Q: The target is the sulfur relay protein DsrH from Thalassotalea, with this sequence: MSTLHLIRGSALNNNFDHYQSLVSVDDDVILMDDGCYNVNILWLATLSTNRIFVVTEHMQARGLTVPEGVMEITAKQLPKQLFKHTNNITWT
The starting binder is an antibody Fv with a heavy chain (HC) and a light chain (LC), each numbered sequentially from its first residue: VH: QVQLVQSGAEVKKPGSSVKVSCKASGGTFSINVIGWVRQAPGQGLEWVGSVFPLFNRANYARKFQGRVTITADKSSNIAYMELTSLRFEDTAVYYCARNLLMSGYNENDDSYDNMAVWGQGTTVTVSS VL: QSALTQPPSASGSPGQSVTISCTGTYNPDVRLVSYSWYQQHAGKVPKLMIFEVKNRPSGVPDRFSGSKSGNTASLTVSGLQAEDEADYYCSSLDLNKREIVFGGGTKLTVL

In silico complex, binder last:
């Protein structure tokens, strides 16, 4: 059973201390909205999964570049990703 | 501007342990990875390990697994590297560095704080 | 052996261009991303020159450029100057092993 982790805010403005242990190897992580500011390949590599996505339009709106090893989805594709998993956790 | 200041030089005997500190000032500590890189005399750069301070979660080079512990203290903005069971070949300068590989950079946003910064280095000498 | 291979030395005359290569292993268990280049003058701390293959940090002259083709990243120093004489290290992240890797370094000599 896999979980989708939605990171919608920056770690600078939110307490994420307890979420890291909830990430398993089979999970997906999506950075979206201000969660895109967490895009740091060294930090992302500390997560248990390599299945890390960013929402392309949200990255472009913030002028952020997508590092190699991170996958892109469009905002149009986002609902399909939400329905792939039985559990969703939004980091707040 | 971000600065990393490391603890002073150490002289150690084989079999002992060393703990090097790296204090960050300026910038944001909790979300920027602190890596440890060493350089033996006349040799190249070698990654030892890194810690993400927010989660205090570390990754280590396989070569050091079991001998190294890297931690971060968010309340003091200090990262630590402890290397145990010291050998003569552990003689090196040990650097801490913030965001070794930089990623997600946008040169049009000067407020984006992911800059690579290196500490001054800490010489560890292992001798009998 | 490092997953990144560099020539041990390179040289050029002032005003010329020099290219230093960094070849990643073809081992399928290794997944290298985020190629970077560091400059180190003797007795000094390393300085980041290029990140994510081709991007220059603020303050790095545009005569330093990076590229990648297949498994090989390249650092090109154009308009070579005496102060470019240094050791140059490539670095990358192995996503599979969750390790940062450095190449063995290239000593650049300005003739």
């Amino acid at each position: 059973m896999s979980t989708l982790h939605l990171i919608r805010g920056s770690a600078l403005n939110n307490n994420f201390d307890h979420y890291q242990s909830l990430v398993s190897v089979d999970d997906d992580v999506i950075l979206m909205d201000d969660g895109c500011y967490n895009v740091n390949i060294l930090w992302l590599a500390t997560l248990s999964t390599n299945r890390i996505f960013v929402v392309t339009e949200h990255m472009q709106a913030r002028g952020l570049t997508v590092p190699e090893g991170v996958m892109e989805i469009t905002a149009k594709q986002l609902p399909k990703q939400l329905f792939k998993h039985t559990n969703n956790i939004t980091w707040t | 501007q971000v600065q990393l200041v490391q603890s002073g030089a150490e002289v150690k005997k084989p079999g002992s342990s060393v703990k090097v500190s790296c204090k960050a000032s300026g910038g944001t500590f909790s979300i920027n990875v602190i890596g440890w890189v060493r350089q033996a005399p006349g040799q190249g750069l070698e990654w030892v390990g890194s810690v993400f301070p927010l989660f205090n979660r570390a990754n280590y080079a396989r070569k050091f697994q079991g001998r190294v512990t890297i931690t971060a203290d968010k309340s003091s903005n200090i990262a630590y590297m402890e290397l145990t069971s010291l050998r003569f070949e552990d003689t090196a300068v040990y650097y801490c560095a913030r965001n070794l590989l930089m990623s997600g950079y946008n040169e049009n946003d000067d407020s984006y704080d992911n800059m690579a910064v290196w500490g001054q280095g800490t010489t560890v000498t292992v001798s009998s | 052996q490092s997953a990144l291979t560099q020539p041990p030395s390179a040289s050029g005359s002032p005003g010329q261009s020099v290219t230093i290569s960094c070849t990643g292993t073809y081992n399928p268990d290794v997944r290298l991303v985020s190629y970077s280049w560091y400059q180190q003058h003797a007795g000094k701390v390393p300085k980041l020159m290029i990140f994510e293959v081709k991007n220059r940090p603020s303050g790095v002259p545009d005569r330093f450029s990076g590229s990648k083709s297949g498994n090989t990243a390249s650092l090109t120093v154009s308009g070579l100057q005496a102060e470019d004489e240094a050791d140059y290290y490539c670095s990358s992240l192995d996503l599979n092993k969750r390790e940062i890797v450095f190449g063995g370094g290239t000593k650049l000599t300005v003739l």
Structures and outcomes alike are computed from models, not measured, so read every effect on binding as a prediction. Step 1 is a charge swap in CDR-H3, HC E107->K. What does the old residue touch, and how does the mutation fare?

A: In the starting design, E107 has no steady contact with the target. Changing it to lysine leaves predicted binding about level, so the starting design stays the incumbent. K107 does pick up contacts: its backbone hydrogen-bonds to the backbone of target G63, and it rests against target T65. Elsewhere, though, HC N106 trades its hydrogen bond and packing at G63 for contact with L64, and HC Y112 loses its hydrogen bond to the backbone of V39. The gains and losses may simply offset each other.

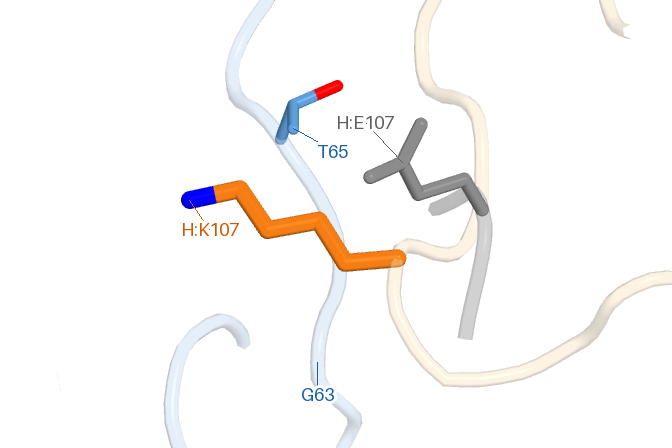
HC E107->K with target residues G63 and T65; the old side chain is gray, the new one orange and the target's residues blue. In every panel, a dashed line is a polar contact in that particular model; only those that persist from model to model count as bonds in the text.

Q: Step 2 is HC I31->V, in CDR-H1. What is at stake there?

A: I31 rests on target A11 and L12, a small nonpolar patch in a loop. Valine is computed to be neither favorable nor unfavorable, and the incumbent stays. V31 keeps both contacts, which fits the chemistry: the two side chains are both nonpolar and differ little in size. Elsewhere, HC N106 again gives up its hydrogen bond to the backbone of G63 and meets L64.

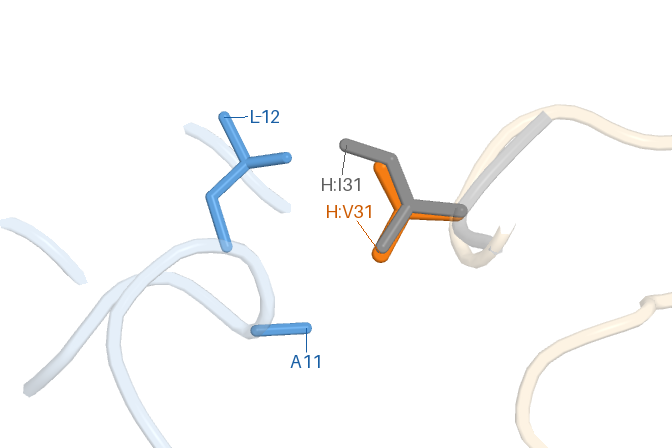
HC I31->V with target residues A11 and L12.

Q: Step 3 moves to the light chain, with LC V33->R in CDR-L1. What does the valine do?

A: V33 sits against target E68. With arginine there, the modelled interaction gets much weaker, and the incumbent is kept. Opposite charges might have suggested a salt bridge with E68, but the model settles on no reliable placement, so there are no new contacts to read. One possible reason is size: a long, charged side chain may not fit where a small nonpolar one sits.

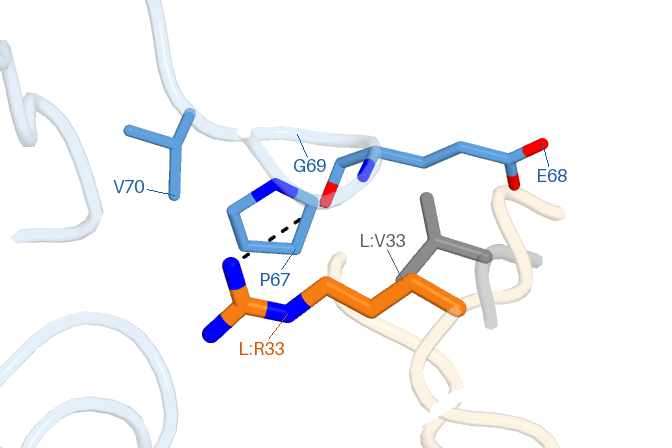
LC V33->R with target residues P67, E68, G69 and V70.

Q: Step 4 is HC L100->M, in CDR-H3. Does L100 touch the target?

A: It only grazes target L42. The mutation makes no real difference to predicted binding, and the incumbent remains. M100 grazes L42 in the same way, as one might expect from swapping one nonpolar side chain for another of similar size. Some nearby contacts drop out: the backbone hydrogen bond from HC Y105 to T65, the packing of HC N106 on G63, and the hydrogen bond from HC Y112 to the backbone of V39. Their loss seems to cost little in the prediction.

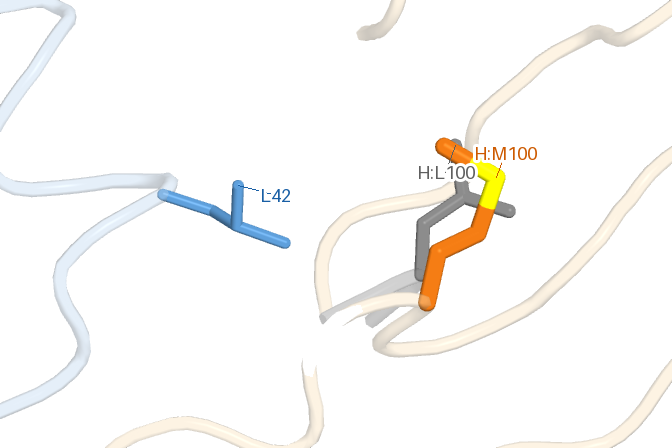
HC L100->M with target residue L42.

Q: Step 5 pairs two mutations, HC T28->Y in CDR-H1 and LC L93->Q in CDR-L3. Where do the old residues sit?

A: T28 lies on target L12, and L93 on target I41. Together the mutations are predicted to impair binding severely, so neither is carried forward. The model gives no dependable position for the variant. Glutamine puts a polar group where a nonpolar one met isoleucine, which is a plausible cost, but the bulkier Y28 could be at fault too, and this step cannot separate them.

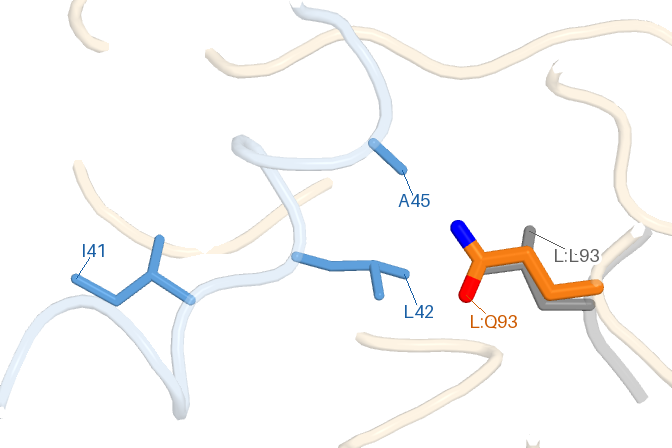
LC L93->Q with target residues I41, L42 and A45.

Q: Step 6 is also a pair: HC V33->L in CDR-H1 and HC F52->V in CDR-H2. Which target residues are involved?

A: V33 contacts L42 and W43 of the target, and F52 contacts W43. The score barely moves, and the incumbent holds. L33 keeps L42 but not W43, while V52 still reaches W43. HC T28 loses L12, HC F55 loses D17, and HC Y105 loses its backbone hydrogen bond to T65. Both positions stay nonpolar, which may be why the pair is tolerated, though one change could be masking the other.

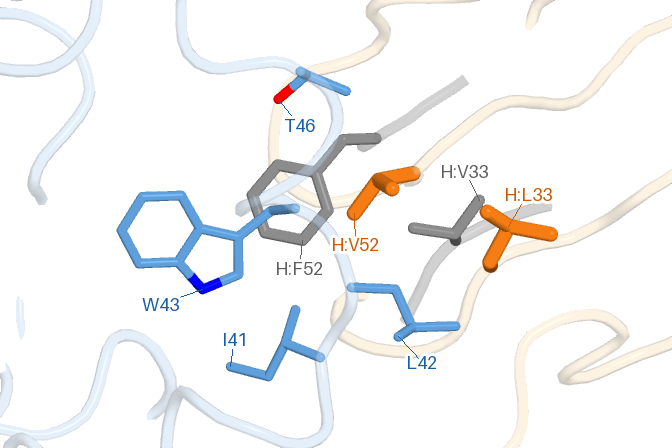
HC V33->L and HC F52->V with target residues I41, L42, W43 and T46.

Q: Step 7 combines HC F52->V with a different partner, HC L101->Y in CDR-H3. What do the old residues contribute?

A: F52 meets target W43, and L101 meets target L42. This pair is inferior by the score, and the incumbent stays. No trustworthy placement emerges, so the lost contacts cannot be traced. The larger, partly polar tyrosine may suit the nonpolar L42 poorly, but it was not tried alone, so the blame remains shared.

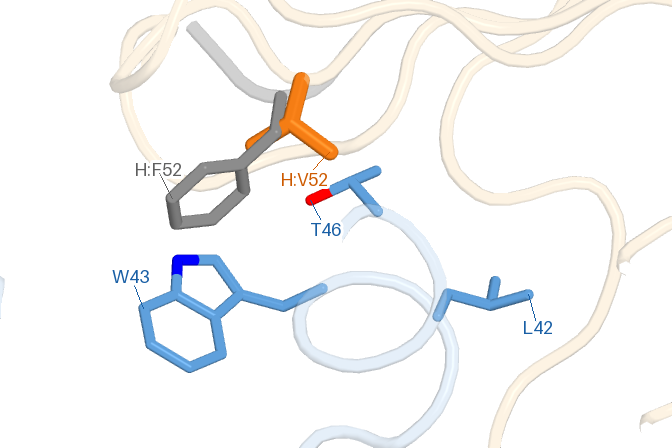
HC F52->V with target residues L42, W43 and T46.

Q: Step 8 is a single mutation at that same H3 position, HC L101->V. What happens when the side chain shrinks?

A: The contact in question is still the one with target L42. Predicted binding is essentially unchanged, and the incumbent stays in place. V101 goes on packing against L42, so a smaller nonpolar side chain seems to be enough here. HC V33 loses its contact with W43, and HC N106 loses both its hydrogen bond and its packing at G63.

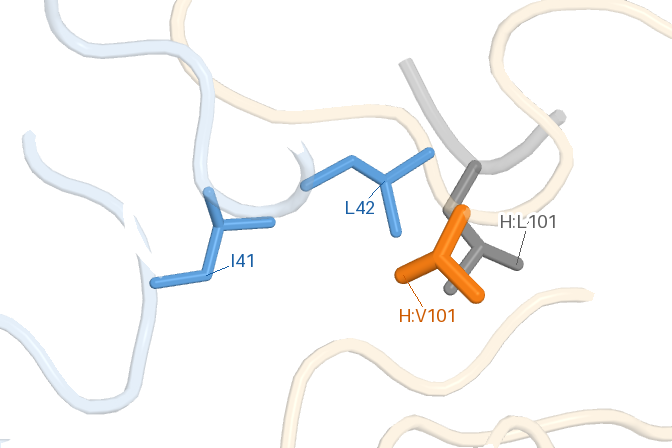
HC L101->V with target residues I41 and L42.

Q: Step 9 is HC N99->W, in CDR-H3. What is the asparagine doing?

A: It hydrogen-bonds to target N40, pairing one polar residue with another. Tryptophan is computed to be unfavorable, and the mutation is dropped. The model cannot place the variant with any certainty. A likely reason is that a large aromatic group replaces a small polar one that had a matching partner.

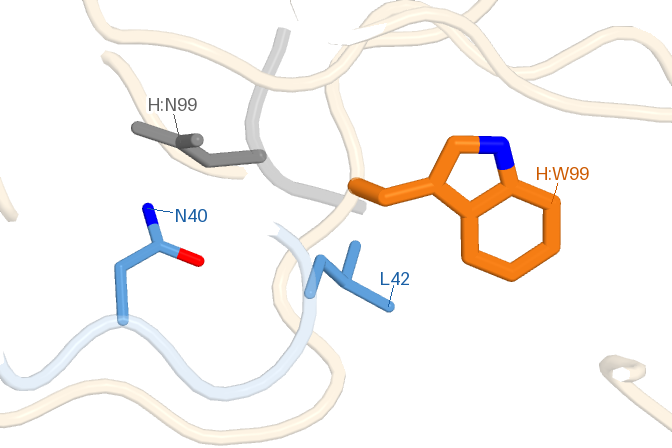
HC N99->W with target residues N40 and L42.

Q: Step 10 pairs HC Y112->V in CDR-H3 with LC S34->T in CDR-L1. How much do the originals contact?

A: Quite different amounts. Y112 lies against target Y37 and L64, and its side chain hydrogen-bonds to the backbone of V39, whereas S34 only brushes I41 and E68. The pair is predicted to impair binding, and the incumbent is retained. The variant's contacts cannot be read reliably. Valine has neither the aromatic ring nor the hydroxyl of tyrosine, so Y112->V is the likelier culprit, but the step does not prove it.

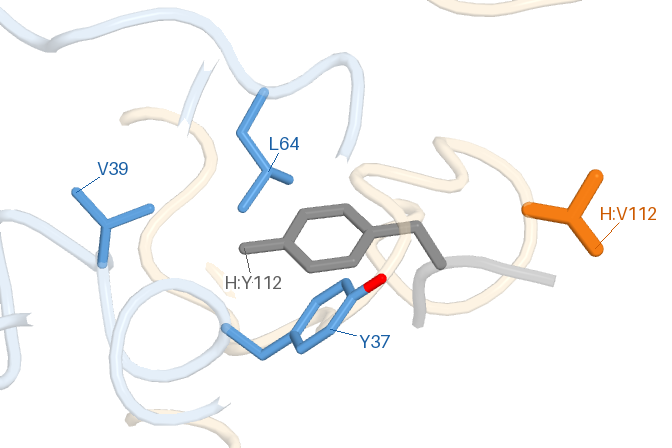
HC Y112->V, laid onto the earlier design's pose, with target residues Y37, V39 and L64.

Q: Step 11 changes two light-chain residues to leucine: LC R31->L in CDR-L1 and LC N96->L in CDR-L3. What do they touch?

A: Very little: R31 comes near target G69, and N96 near target N50. Even so, the modelled interaction gets much weaker, and neither change is kept. The variant's position is too uncertain to show contacts, and the faint originals do not explain so large a drop. Both mutations swap a polar side chain for a nonpolar one, which may be part of it.

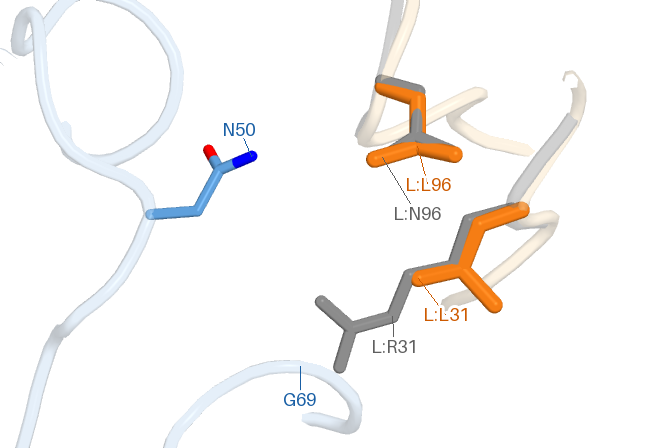
LC N96->L and LC R31->L, laid onto the earlier design's pose, with target residues N50 and G69.

Q: Step 12 is HC N59->P, in CDR-H2. What does N59 do in the incumbent?

A: It makes only slight contact with target A45 and T46. Proline is predicted to improve binding by a large margin, so the design carrying P59 becomes the new incumbent. P59 packs on L42 and T46, HC F52 now also reaches N40 and L42, and HC L54 reaches L12. In exchange, HC T28 loses L12 and HC V33 loses L42 and W43. Replacing a polar side chain with a nonpolar one beside L42 probably helps.

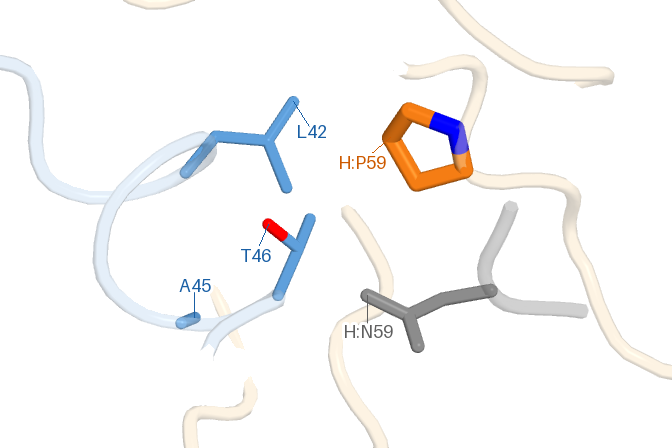
HC N59->P with target residues L42, A45 and T46.

Q: Step 13 tries HC F52->V by itself, now on the incumbent with P59. What does F52 touch in this setting?

A: It packs against N40, L42 and W43 of the target, more than it did at the start. Valine makes the design far inferior by the score, and F52 stays. The whole pose shifts: V52 meets A45 instead, P59 loses L42, L54 loses L12, and F55 loses N38. A new salt bridge between HC K74 and target D17 does not make up for this. Valine is smaller and lacks the aromatic ring, so it probably cannot replace the broader contact F52 makes beside P59.

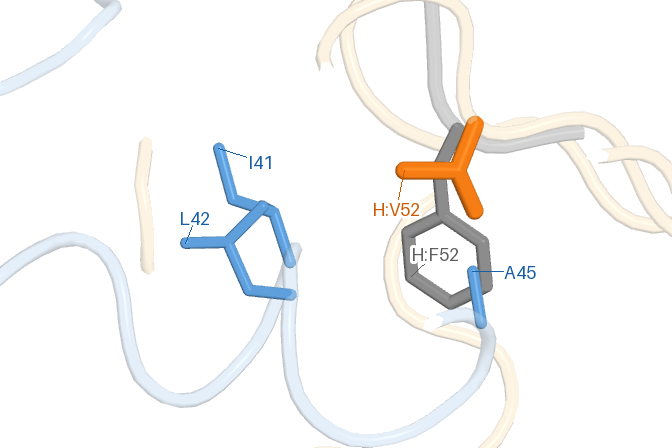
HC F52->V, with the old binder laid onto the new pose, and target residues I41, L42 and A45.

Q: Step 14 pairs HC Y105->F in CDR-H3 with LC R98->L in CDR-L3. Which contacts are exposed to change?

A: Y105 hydrogen-bonds through its backbone to target T65. R98 uses its side chain to hydrogen-bond to the backbone of target A45 and L47, and also packs against A45 and T46. The double mutant is computed to be strongly unfavorable, and the incumbent is unchanged. No dependable contacts are available for it. Leucine cannot form R98's side-chain hydrogen bonds, which is a plausible main cost, but the two changes were not tested apart.

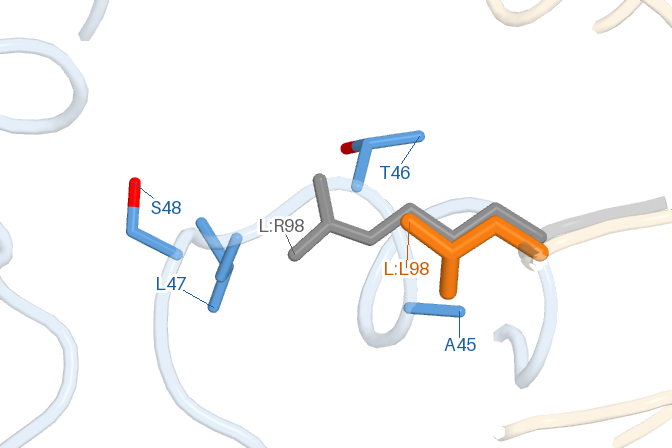
LC R98->L with target residues A45, T46, L47 and S48.

Q: Step 15 returns to HC E107->K, this time alongside P59. Where does E107 stand now?

A: It skims target T65 and does little else. Here the modelled interaction gets stronger, and K107 joins P59 in the new incumbent. The backbone of K107 hydrogen-bonds to the backbone of G63, and the residue packs on G63 and T65. The same mutation was neutral on the starting design, where it came with losses at N106 and Y112 that do not appear this time. That may explain the difference.

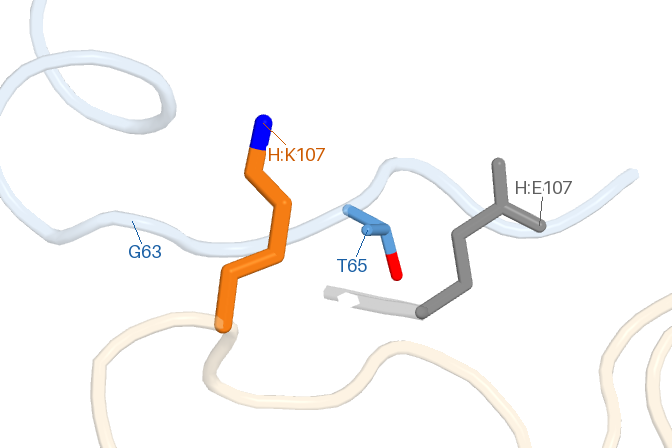
HC E107->K, with the old binder laid onto the new pose, and target residues G63 and T65.

Q: Step 16 changes two aromatics in CDR-H2, HC F52->Y and HC F55->Y. What do the phenylalanines hold?

A: F52 covers target N40, L42 and W43. F55 lies against A11, Q20, N38 and W43, and its backbone hydrogen-bonds to Q20. The pair is predicted to impair binding, so both phenylalanines remain. Y52 keeps L42 and W43 but loses N40. Y55 hydrogen-bonds to N38 and gains F16, yet no longer packs on Q20, and LC K68 forms a salt bridge with E68. The added hydroxyls may be costly beside nonpolar target residues, despite those new polar contacts.

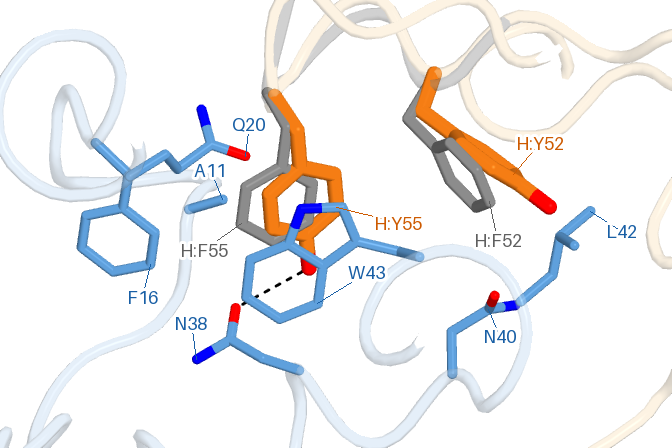
HC F55->Y and HC F52->Y with target residues A11, F16, Q20, N38, N40, L42 and W43.

Q: Step 17 pairs HC G104->Q in CDR-H3 with LC V33->Y in CDR-L1. What do they replace?

A: G104 touches target V39, T65 and P67 only lightly, while LC V33 sits against E68. The result is far weaker predicted binding, and the incumbent stands. The variant's placement is too doubtful to examine. Both mutations add bulk where a small residue sat, so crowding is a reasonable suspicion, though which one matters more is unknown.

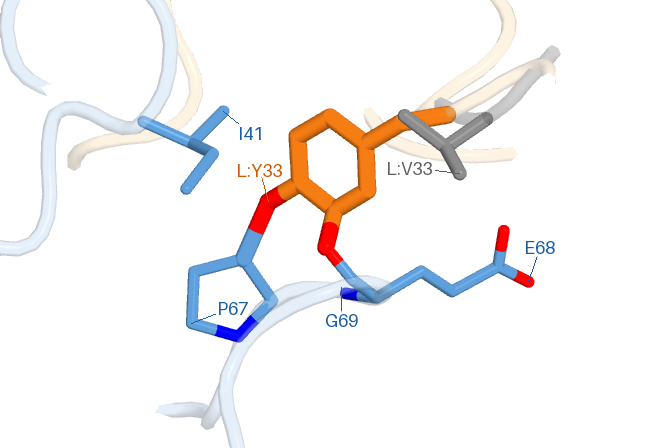
LC V33->Y with target residues I41, P67, E68 and G69.

Q: Step 18 pairs two CDR-H1 mutations, HC S30->D and HC V33->A. What are the old contacts?

A: They are slim: S30 brushes target L12, and V33 brushes N40. The pair is superior by the score, and both mutations enter the new incumbent. D30 still only brushes L12, and A33 has no steady contact. HC I31 gains N38, but HC Y105 loses its backbone-to-backbone hydrogen bond with T65, HC K107 loses T65, and LC E52 loses P67. These contacts do not account for the improvement, and neither mutation can be credited alone.

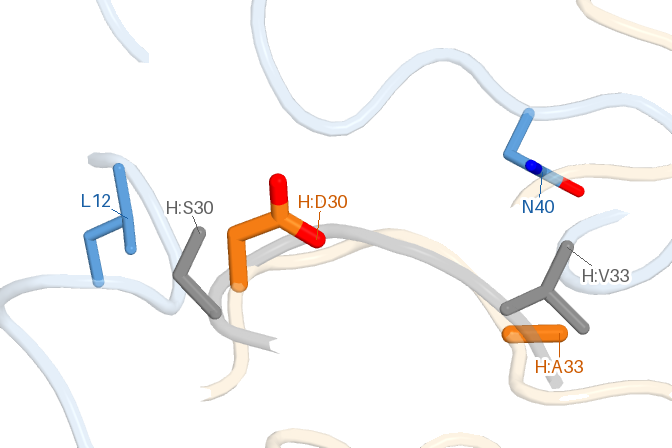
HC S30->D and HC V33->A with target residues L12 and N40.

Q: Which design ends up best, then?

A: The last incumbent does, carrying HC S30->D, V33->A, N59->P and E107->K, and it is predicted to bind far better than the starting design. Its sequences are: VH: QVQLVQSGAEVKKPGSSVKVSCKASGGTFDINAIGWVRQAPGQGLEWVGSVFPLFNRAPYARKFQGRVTITADKSSNIAYMELTSLRFEDTAVYYCARNLLMSGYNKNDDSYDNMAVWGQGTTVTVSS VL: QSALTQPPSASGSPGQSVTISCTGTYNPDVRLVSYSWYQQHAGKVPKLMIFEVKNRPSGVPDRFSGSKSGNTASLTVSGLQAEDEADYYCSSLDLNKREIVFGGGTKLTVL

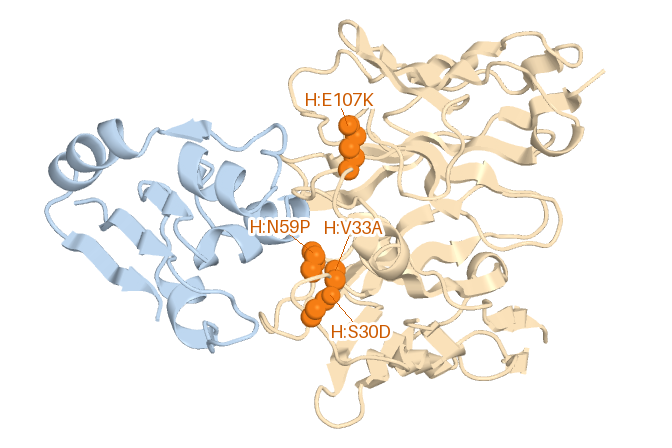
The whole final complex, with the target pale blue, the binder pale orange and the side chains that differ from the start as orange spheres.

Q: What does this target want from a binder?

A: The predictions favor a nonpolar, partly aromatic CDR-H2 set against target L42 and W43. HC F52 is central: once P59 is present, valine there is strongly unfavorable, although the starting design tolerated it alongside V33->L. Changing F52 and F55 together to tyrosine also scores worse, so phenylalanine is the safer choice at each, with the split between them unresolved. Proline at HC 59 has the clearest support, since it was tested alone.

Around that core, modest nonpolar side chains suit HC I31, near L12, and HC L101, near L42; valine is tolerated at both in the starting design. LC V33, beside E68, is best kept small: arginine alone fares badly, and so does tyrosine in a pair. Polar partners deserve care as well. HC N99 is better left as it is than made tryptophan, and LC R98 looks worth keeping for its hydrogen bonding to the target's backbone near A45, though its loss was tested only in a pair. The same caution covers HC Y112 and LC L93, R31 and N96.

Lysine at HC 107 helps beside P59 but not on the starting design, so context matters. The predictions also favor D30 with A33, as a pair and without a clear reason from the contacts. Overall, they advise against forcing bulk or polarity into the small nonpolar spots, and against giving up side chains that hydrogen-bond to the target.